The starting design is a helical minibinder of 83 residues, modelled against a sigma-70 family RNA polymerase sigma factor from Bacillota.

Target sequence: MYEKKQKRKKVESMEDLKIIQLYWEREESAIIQTKEKYGKTMEQLAYRLLFDYQDTEECCSDTYWDLWNALPPNRPIHFKAFIMRICRCNAMNRLERREAKKRKCVMVEMTKELEETIPDETFQKTSEGELTVYIQDYLRSLPSDKRILFVRRYWYGDSIKELAVMFCMTQSSVKVSLFRMREQFKEMLVCQGVIESH

Starting design: SEARRYLLQLPTLEPEEVLEVIREVFRNADRFSEDDLFRIFRDARSYVEFQAELARGRGDEEAKRRAQEVLERINDVLDEYYE

Computed backbone of the complex, before any changes:
């Protein structure tokens, strides 16, 4: 067992050196061999970070391109670690871009549930920075359990069914609690002059 | 479950506290399925990004910088887990 593990590490190290050399020789087969040996591991890592098959595929494609351009001049001692670091960076960069888009849409998602009381165009006219201040003020006003429920609904996007299970509540109780919180937030916006009272 | 506890805890935390939770979770990674481990990681990062956005919106540049620094340290925890 111990000798077998050491023999496997030596064989894997020689295989990696051969793959790295193919990159240095500008042989496109280097990418094929990288994918054969490390492709599943890359896909698993990227998917766990991105939780989306399309984003995962694009992240892996970017990682192969980055390897092609990094080798040469790099000759990493730990090839697997080198690959996975690039893959993690690409996945985290994609995740960050996705979350930035989500931040811009946070108020729009909330207004879809407030549609009967607050028009979407009112929220679209209000600057993102202004709404952020009011969201923060409202969150600070909430007791901890209500704040958790609100954040999980509107920032994380958990469904009513998921929230009911997580908080040990009925779906009706979750809906009522969220409705009251939306009305309270609307009242705060009216008091601050962000929207008009009707 | 153990993961549920962390997921409910995250929205109650300051960025630096989120970092300490992530350090604890990854030190005890064998107690979690990989799916749960990475859900906690993703939700933690997302919440600290939200805190950075809130700080930006109120003009608190120092709180924004601290939150962004925490995000880098959270990423370091993942990198260390794979080394």
């Amino acid at each position: 067992m111990y000798e077998k593990k050491q023999k496997r590490k030596k064989v894997e190290s020689m295989e990696d050196l051969k793959i790295i050399q193919l990159y240095w020789e500008r042989e496109e087969s280097a990418i094929i061999q990288t994918k054969e040996k490390y492709g599943k591991t890359m896909e698993q890592l990227a998917y766990r970070l991105l939780f989306d098959y399309q984003d995962t595929e694009e992240c892996c494609s970017d990682t192969y391109w980055d390897l092609w351009n990094a080798l040469p001049p790099n000759r990493p001692i730990h090839f697997k670690a080198f690959i996975m670091r690039i893959c993690r960076c690409n996945a985290m960069n994609r995740l960050e871009r996705r979350e930035a888009k989500k931040r811009k849409c946070v108020m729009v998602e909330m207004t879809k549930e407030l549609e009967e009381t607050i028009p979407d165009e009112t929220f679209q006219k209000t600057s993102e920075g202004e709404l952020t201040v009011y969201i923060q003020d409202y969150l600070r006003s909430l007791p901890s359990d209500k704040r958790i429920l609100f954040v999980r609904r509107y920032w994380y996007g958990d469904s009513i069914k998921e929230l009911a299970v997580m908080f040990c509540m009925t779906q009706s109780s979750v809906k009522v609690s969220l409705f009251r919180m939306r009305e309270q937030f609307k009242e705060m916006l009216v008091c601050q002059g962000v929207i008009e009272s009707h | 479950s153990e993961a549920r506890r962390y997921l409910l805890q995250l929205p109650t935390l300051e960025p630096e506290e989120v970092l300490e939770v992530i350090r604890e979770v990854f030190r005890n990674a064998d107690r979690f399925s990989e799916d749960d481990l990475f859900r906690i990681f993703r939700d933690a990062r997302s919440y600290v990004e939200f805190q950075a956005e809130l700080a930006r919106g109120r003009g608190d540049e120092e709180a924004k910088r601290r939150a962004q620094e925490v995000l880098e340290r959270i990423n370091d925890v993942l990198d260390e887990y794979y080394e």

The binder's third helix supplies most of the interface. Its F38 and F41 rest on target L49, D43 forms a salt bridge with target R152, and F50 lies against target L139 and W155. The first helix meets target I148, V151, M166 and F167, while the fourth lies along target L45, R88 and M92.

All structures and binding effects described here are computed predictions, not measurements. Each round makes one or more swaps in the parent sequence, the best design so far, and is judged against it.

## Round 1

Q: What happens with P11G/E34V?

A: The calculation disfavors the pair and finds no reliable placement for the binder. In the parent sequence, P11 rests on target I148 and V151, and E34 forms a salt bridge with target R48. Glycine gives up the nonpolar ring and valine the charge, so either could be responsible.

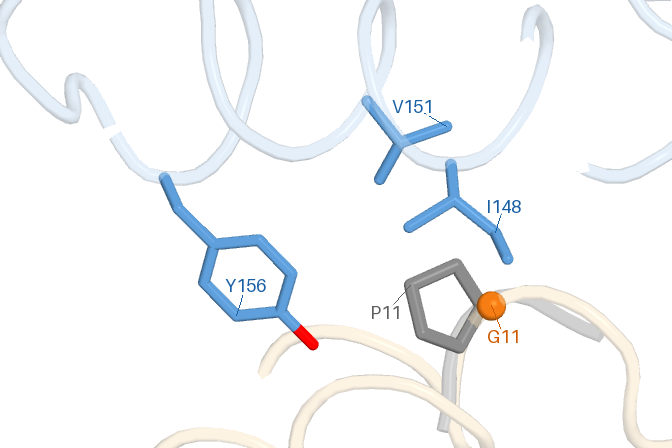
P11G overlaid on the parent pose near target I148, V151 and Y156, with the old side chain gray, the new one orange and target residues blue. Only one of the repeated predictions is pictured each time, with dashes for its possible hydrogen bonds; the description keeps to bonds found in a majority of the models.

## Round 2

Q: How does L7I/R45K fare?

A: It is disfavored, and its binding arrangement is uncertain. Binder L7 hydrogen-bonds through its backbone to target R152, while binder R45 only grazes target M92 and L95. Both swaps are conservative, and these contacts do not explain the result.

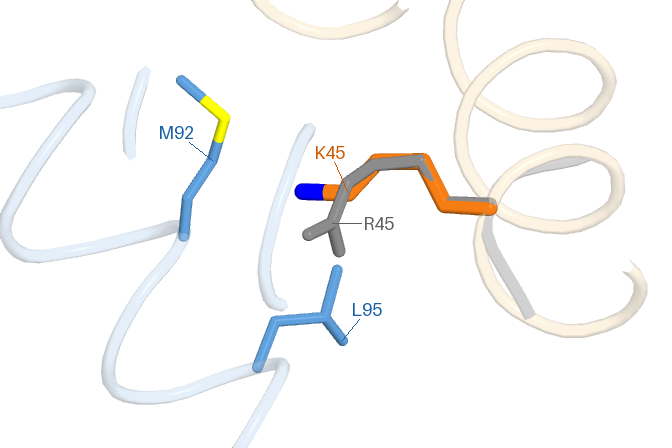
R45K overlaid on the parent pose beside target M92 and L95.

## Round 3

Q: What does the calculation make of D43F/D79E?

A: It disfavors them and cannot settle on a pose. Binder D43 pairs with target R152 and lies against Y156, and binder D79 pairs with target R88. Phenylalanine cannot form a salt bridge, whereas glutamate keeps the charge and adds length. D43F is the likelier cause, though it is not tested alone.

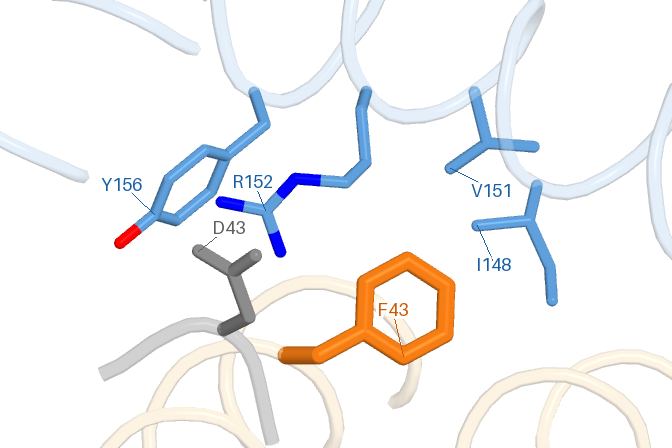
D43F with target I148, V151, R152 and Y156.

## Round 4

Q: What follows from R4Y/N75Q?

A: This variant is disfavored too, with no dependable model of the complex. Binder R4 lies against target M166 and hydrogen-bonds to its backbone, and binder N75 touches target M92. A rigid tyrosine may not reproduce arginine's bond, although the longer glutamine could also contribute.

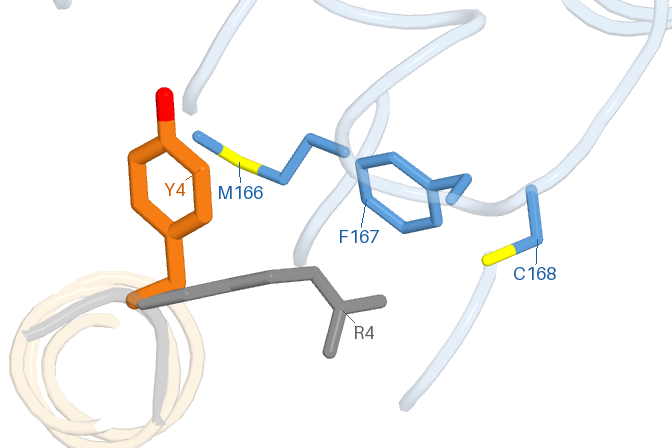
R4Y overlaid on the parent pose near target M166, F167 and C168.

## Round 5

Q: What is the effect of F41L alone?

A: The swap is disfavored by the calculation, which no longer places the binder with confidence. Binder F41 sits against target L49. Leucine is also hydrophobic, so the position may need the size or flat face of phenylalanine.

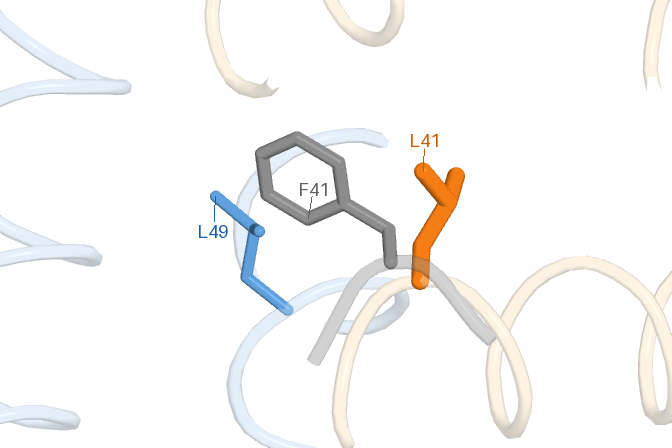
F41L beside target L49.

## Round 6

Q: How does R45E/F50L compare with the parent sequence?

A: The calculation prefers the parent sequence and leaves the variant's pose unresolved. Binder F50 covers target L139 and W155, a nonpolar surface that leucine may fill less well. R45E also reverses a charge near target M92 and L95, and the two effects cannot be separated.

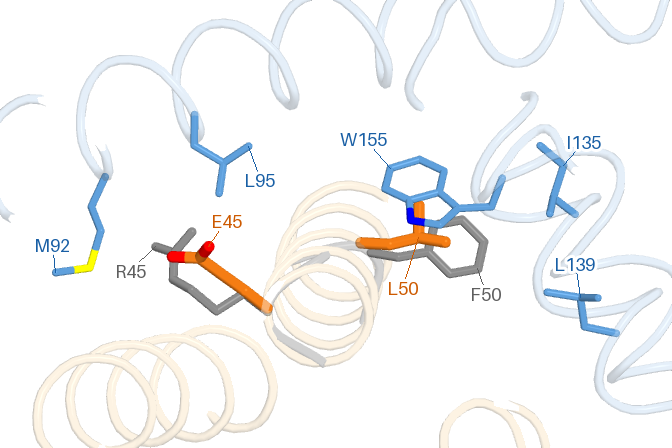
F50L and R45E overlaid on the parent pose, with target M92, L95, I135, L139 and W155.

## Round 7

Q: Where does L54M/L78A lead?

A: To a disfavored design with no trustworthy pose. Binder L54 touches target T132 and Q136, and binder L78 lies against target L49 and R88. Methionine roughly preserves bulk while alanine removes much of it, so lost packing at position 78 is a plausible but unproven cause.

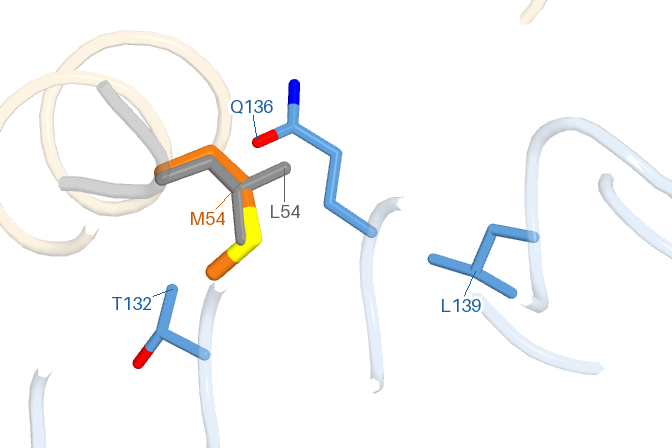
L54M near target T132, Q136 and L139.

## Round 8

Q: How is L54D/Y82E judged?

A: The calculation disfavors it, and how it would dock is unclear. Both swaps put acids in place of packing side chains: binder L54 against target T132 and Q136, and binder Y82 against target L45 and R88. Either might disturb the interface.

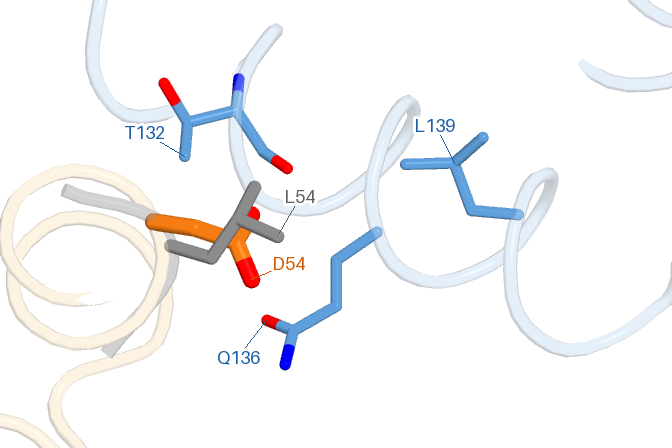
L54D overlaid on the parent pose near target T132, Q136 and L139.

## Round 9

Q: What does Y82E do by itself?

A: It is disfavored, again without a reliable pose, so the previous result need not depend on L54D. Glutamate could in principle pair with target R88, but that apparently does not replace the tyrosine ring's packing on target L45 and R88.

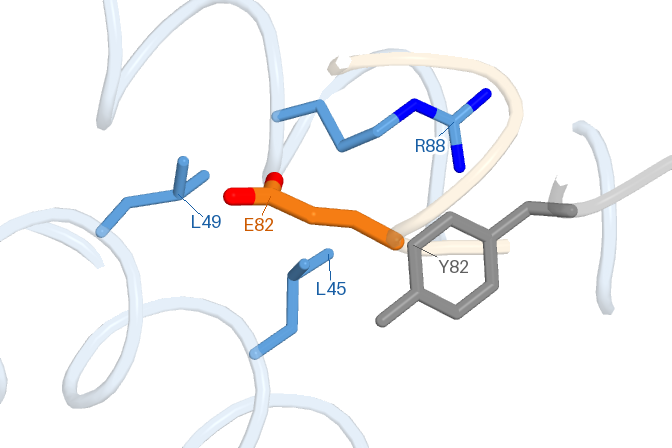
Y82E overlaid on the parent pose with target L45, L49 and R88.

## Round 10

Q: What comes of R42Y/L54K?

A: The calculation rates it about level with the parent sequence, which stays in place. Binder R42 hydrogen-bonds to the backbone of target R48 and touches L49 and F51. Tyrosine instead meets target L95 and hydrogen-bonds to E99. Binder K54 keeps contact with target Q136 but leaves T132.

Elsewhere, binder Y82 gains target T41 and M84, while binder S46 and R58 lose hydrogen bonds to target W155 and Q136, respectively. The gains and losses seem to balance.

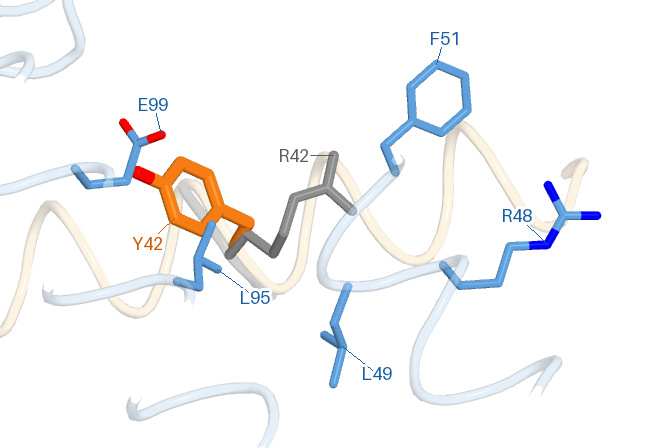
R42Y among target R48, L49, F51, L95 and E99.

## Round 11

Q: What is the verdict on F41H/R45E?

A: The pair is disfavored, and the modelled complex is unreliable. Histidine keeps a ring at binder position 41 but offers target L49 a smaller, more polar one. That fits the preference for phenylalanine inferred from F41L, although the charge reversal at binder position 45 may also matter.

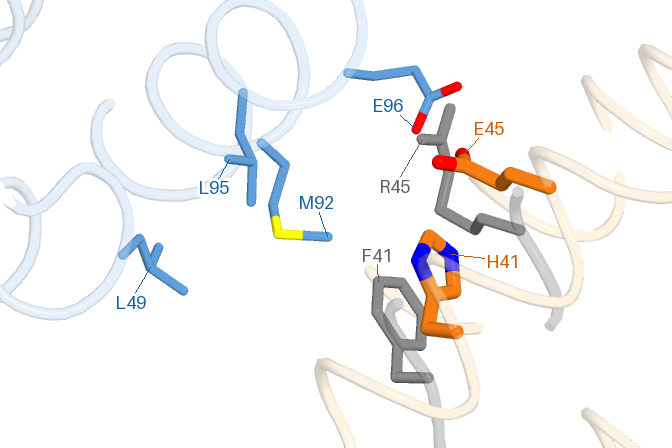
R45E and F41H with target L49, M92, L95 and E96.

## Round 12

Q: How does R39E/R42F turn out?

A: The calculation disfavors it and yields no convincing pose. Binder R39 sits near the like-charged target R152 but pairs with D158, so glutamate could trade one repulsion for another. Phenylalanine at binder position 42 can make neither arginine's hydrogen bond to target R48 nor tyrosine's to E99. Neither swap is isolated.

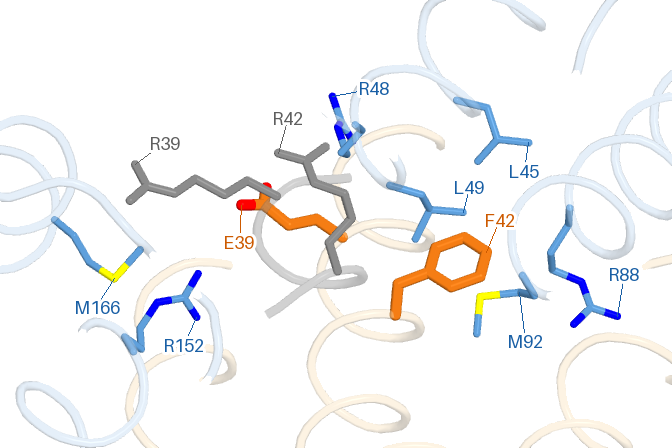
R42F and R39E with target residues including R48, L49, R152 and M166.

## Round 13

Q: What about Y82R?

A: Arginine is disfavored here, and the binder's position becomes doubtful. The swap removes the ring from target L45 and brings positive charge toward target R88. Since glutamate is disfavored as well, lost aromatic packing is a simpler explanation than charge.

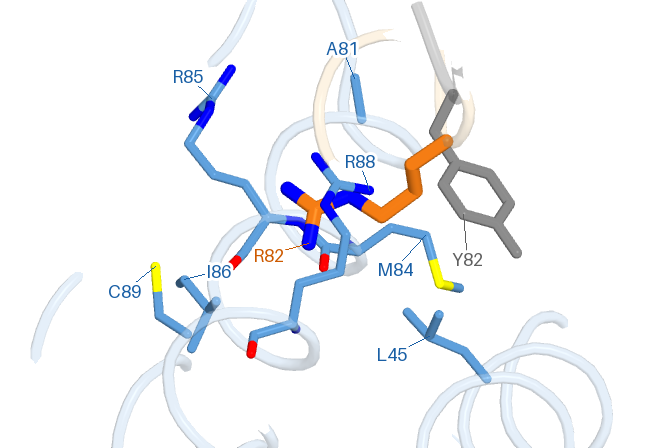
Y82R overlaid on the parent pose near target L45, M84, R85 and R88.

## Round 14

Q: What results from G57T/Y82Q?

A: The calculation disfavors the combination and gives no firm placement. Binder G57 just brushes target G129, T132 and V133, where threonine might crowd the surface. Losing binder Y82's ring could also suffice, in line with the other swaps there, but glutamine is not tested alone.

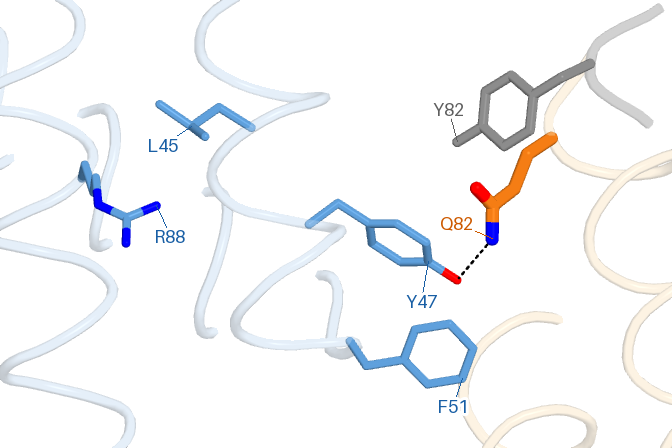
Y82Q with target L45, Y47, F51 and R88.

## Round 15

Q: How does R42E perform alone?

A: It is disfavored, with the pose left in doubt. Glutamate cannot donate binder R42's hydrogen bond to the backbone of target R48, and it offers less surface to target L49 and F51. Given the neutral result with tyrosine alongside L54K, a large hydrogen-bond donor may matter more than positive charge.

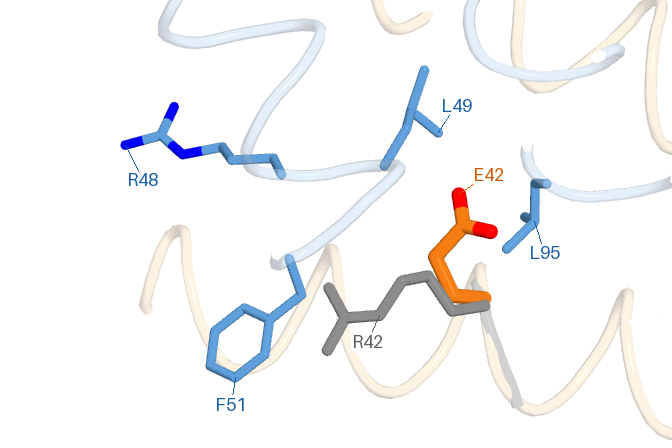
R42E overlaid on the parent pose near target R48, L49, F51 and L95.

## Round 16

Q: What does E53I do?

A: The calculation strongly favors it, and this variant becomes the parent sequence. Binder E53 lies against target R103 but also close to the like-charged E128. Isoleucine keeps the R103 contact and adds packing on target W155. Relieving the repulsion while adding nonpolar contact probably explains the large predicted gain.

Elsewhere, binder N75 shifts from target M92 to R88, binder Y82 gains target M84, and binder R39 loses its salt bridge with target D158.

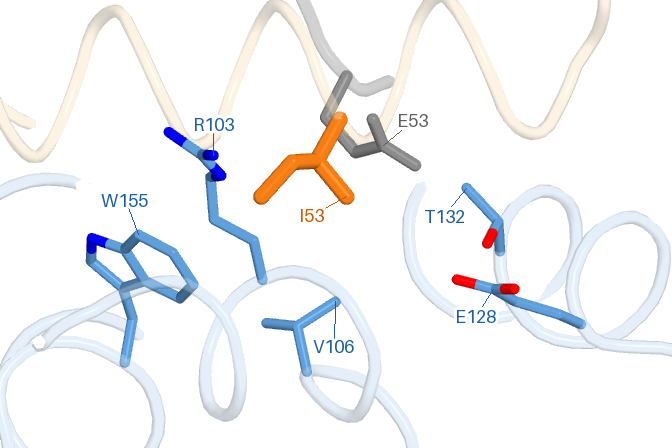
E53I among target R103, V106, E128, T132 and W155.

## Round 17

Q: What happens when Y47W/L54A is added?

A: The pair is favored by the calculation and joins E53I in the parent sequence. Binder W47 rests on target V151 as tyrosine did, now with a broader ring. At binder position 54, leucine's contact with target T132 gives way to alanine's with Q136.

Binder F50 now reaches target T132, perhaps using the vacated room. Binder R45 gains a salt bridge with target E96, and binder R39 regains its own with target D158, although binder I53 leaves target W155. Neither swap can take the credit alone.

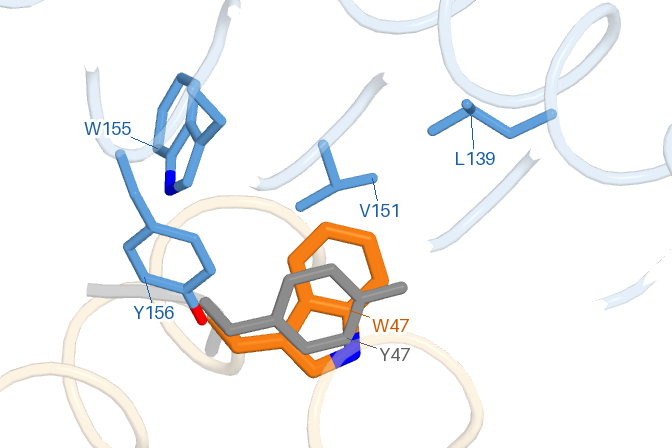
Y47W near target L139, V151, W155 and Y156.

## Round 18

Q: How does D35R/E49Q fare?

A: It is disfavored by the calculation, so the parent sequence stands. Binder Q49 replaces a like-charge approach to target E96 with a hydrogen bond, which looks helpful. However, binder R35 gives up aspartate's salt bridge with target R48 and touches F51 instead. Binder F38 also loses target L45, and binder R56 its salt bridge with target E128. These losses may outweigh the new bond, though the swaps are not separated.

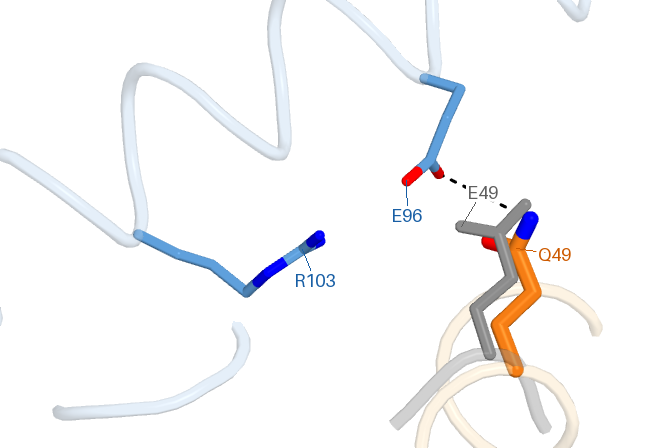
E49Q beside target E96 and R103.

## The final design

The best design carries Y47W/E53I/L54A. The calculation favors it over the start by a wide margin and models its interface with confidence.

Final sequence: SEARRYLLQLPTLEPEEVLEVIREVFRNADRFSEDDLFRIFRDARSWVEFQAIAARGRGDEEAKRRAQEVLERINDVLDEYYE

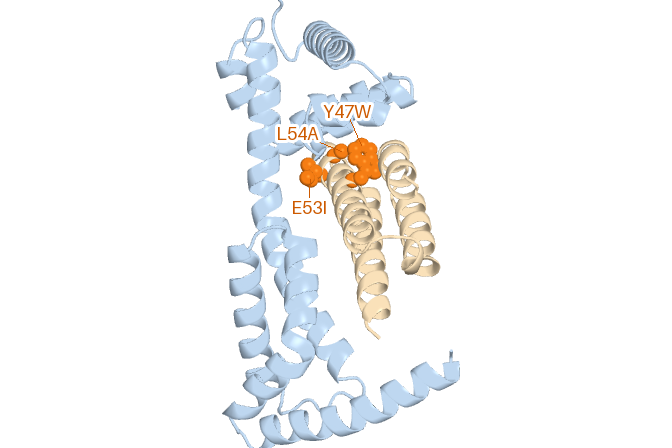
The whole final complex, with the target pale blue, the binder pale orange and side chains that differ from the start as orange spheres.

## What this target wants

The predictions favor aromatic and nonpolar packing on two regions of the target. Around target L45, L49, M84 and R88, binder F38, F41, L78 and Y82 carry the interface. Single swaps support keeping phenylalanine at 41 and tyrosine at 82. On the other region, binder F50 covers target T132, I135, L139 and W155, W47 rests on target V151, and L8 and P11 meet target I148.

The clearest predicted gain comes from isoleucine in place of an acid at binder position 53, near target E128 and T132. Beside it, position 54 accepts a small alanine, favored together with W47.

The favored models also match the target's arginines with acids: binder E34 and D35 with target R48, D43 with target R152, and D79 with target R85 and R88. Binder position 42 appears to suit a large hydrogen-bond donor. The predictions argue against acids at binder positions 42 and 53, leucine at 41 and either charge at 82. More tentatively, since the evidence comes from paired swaps, they discourage shrinking F50 or L78 and removing the acids that face target arginines.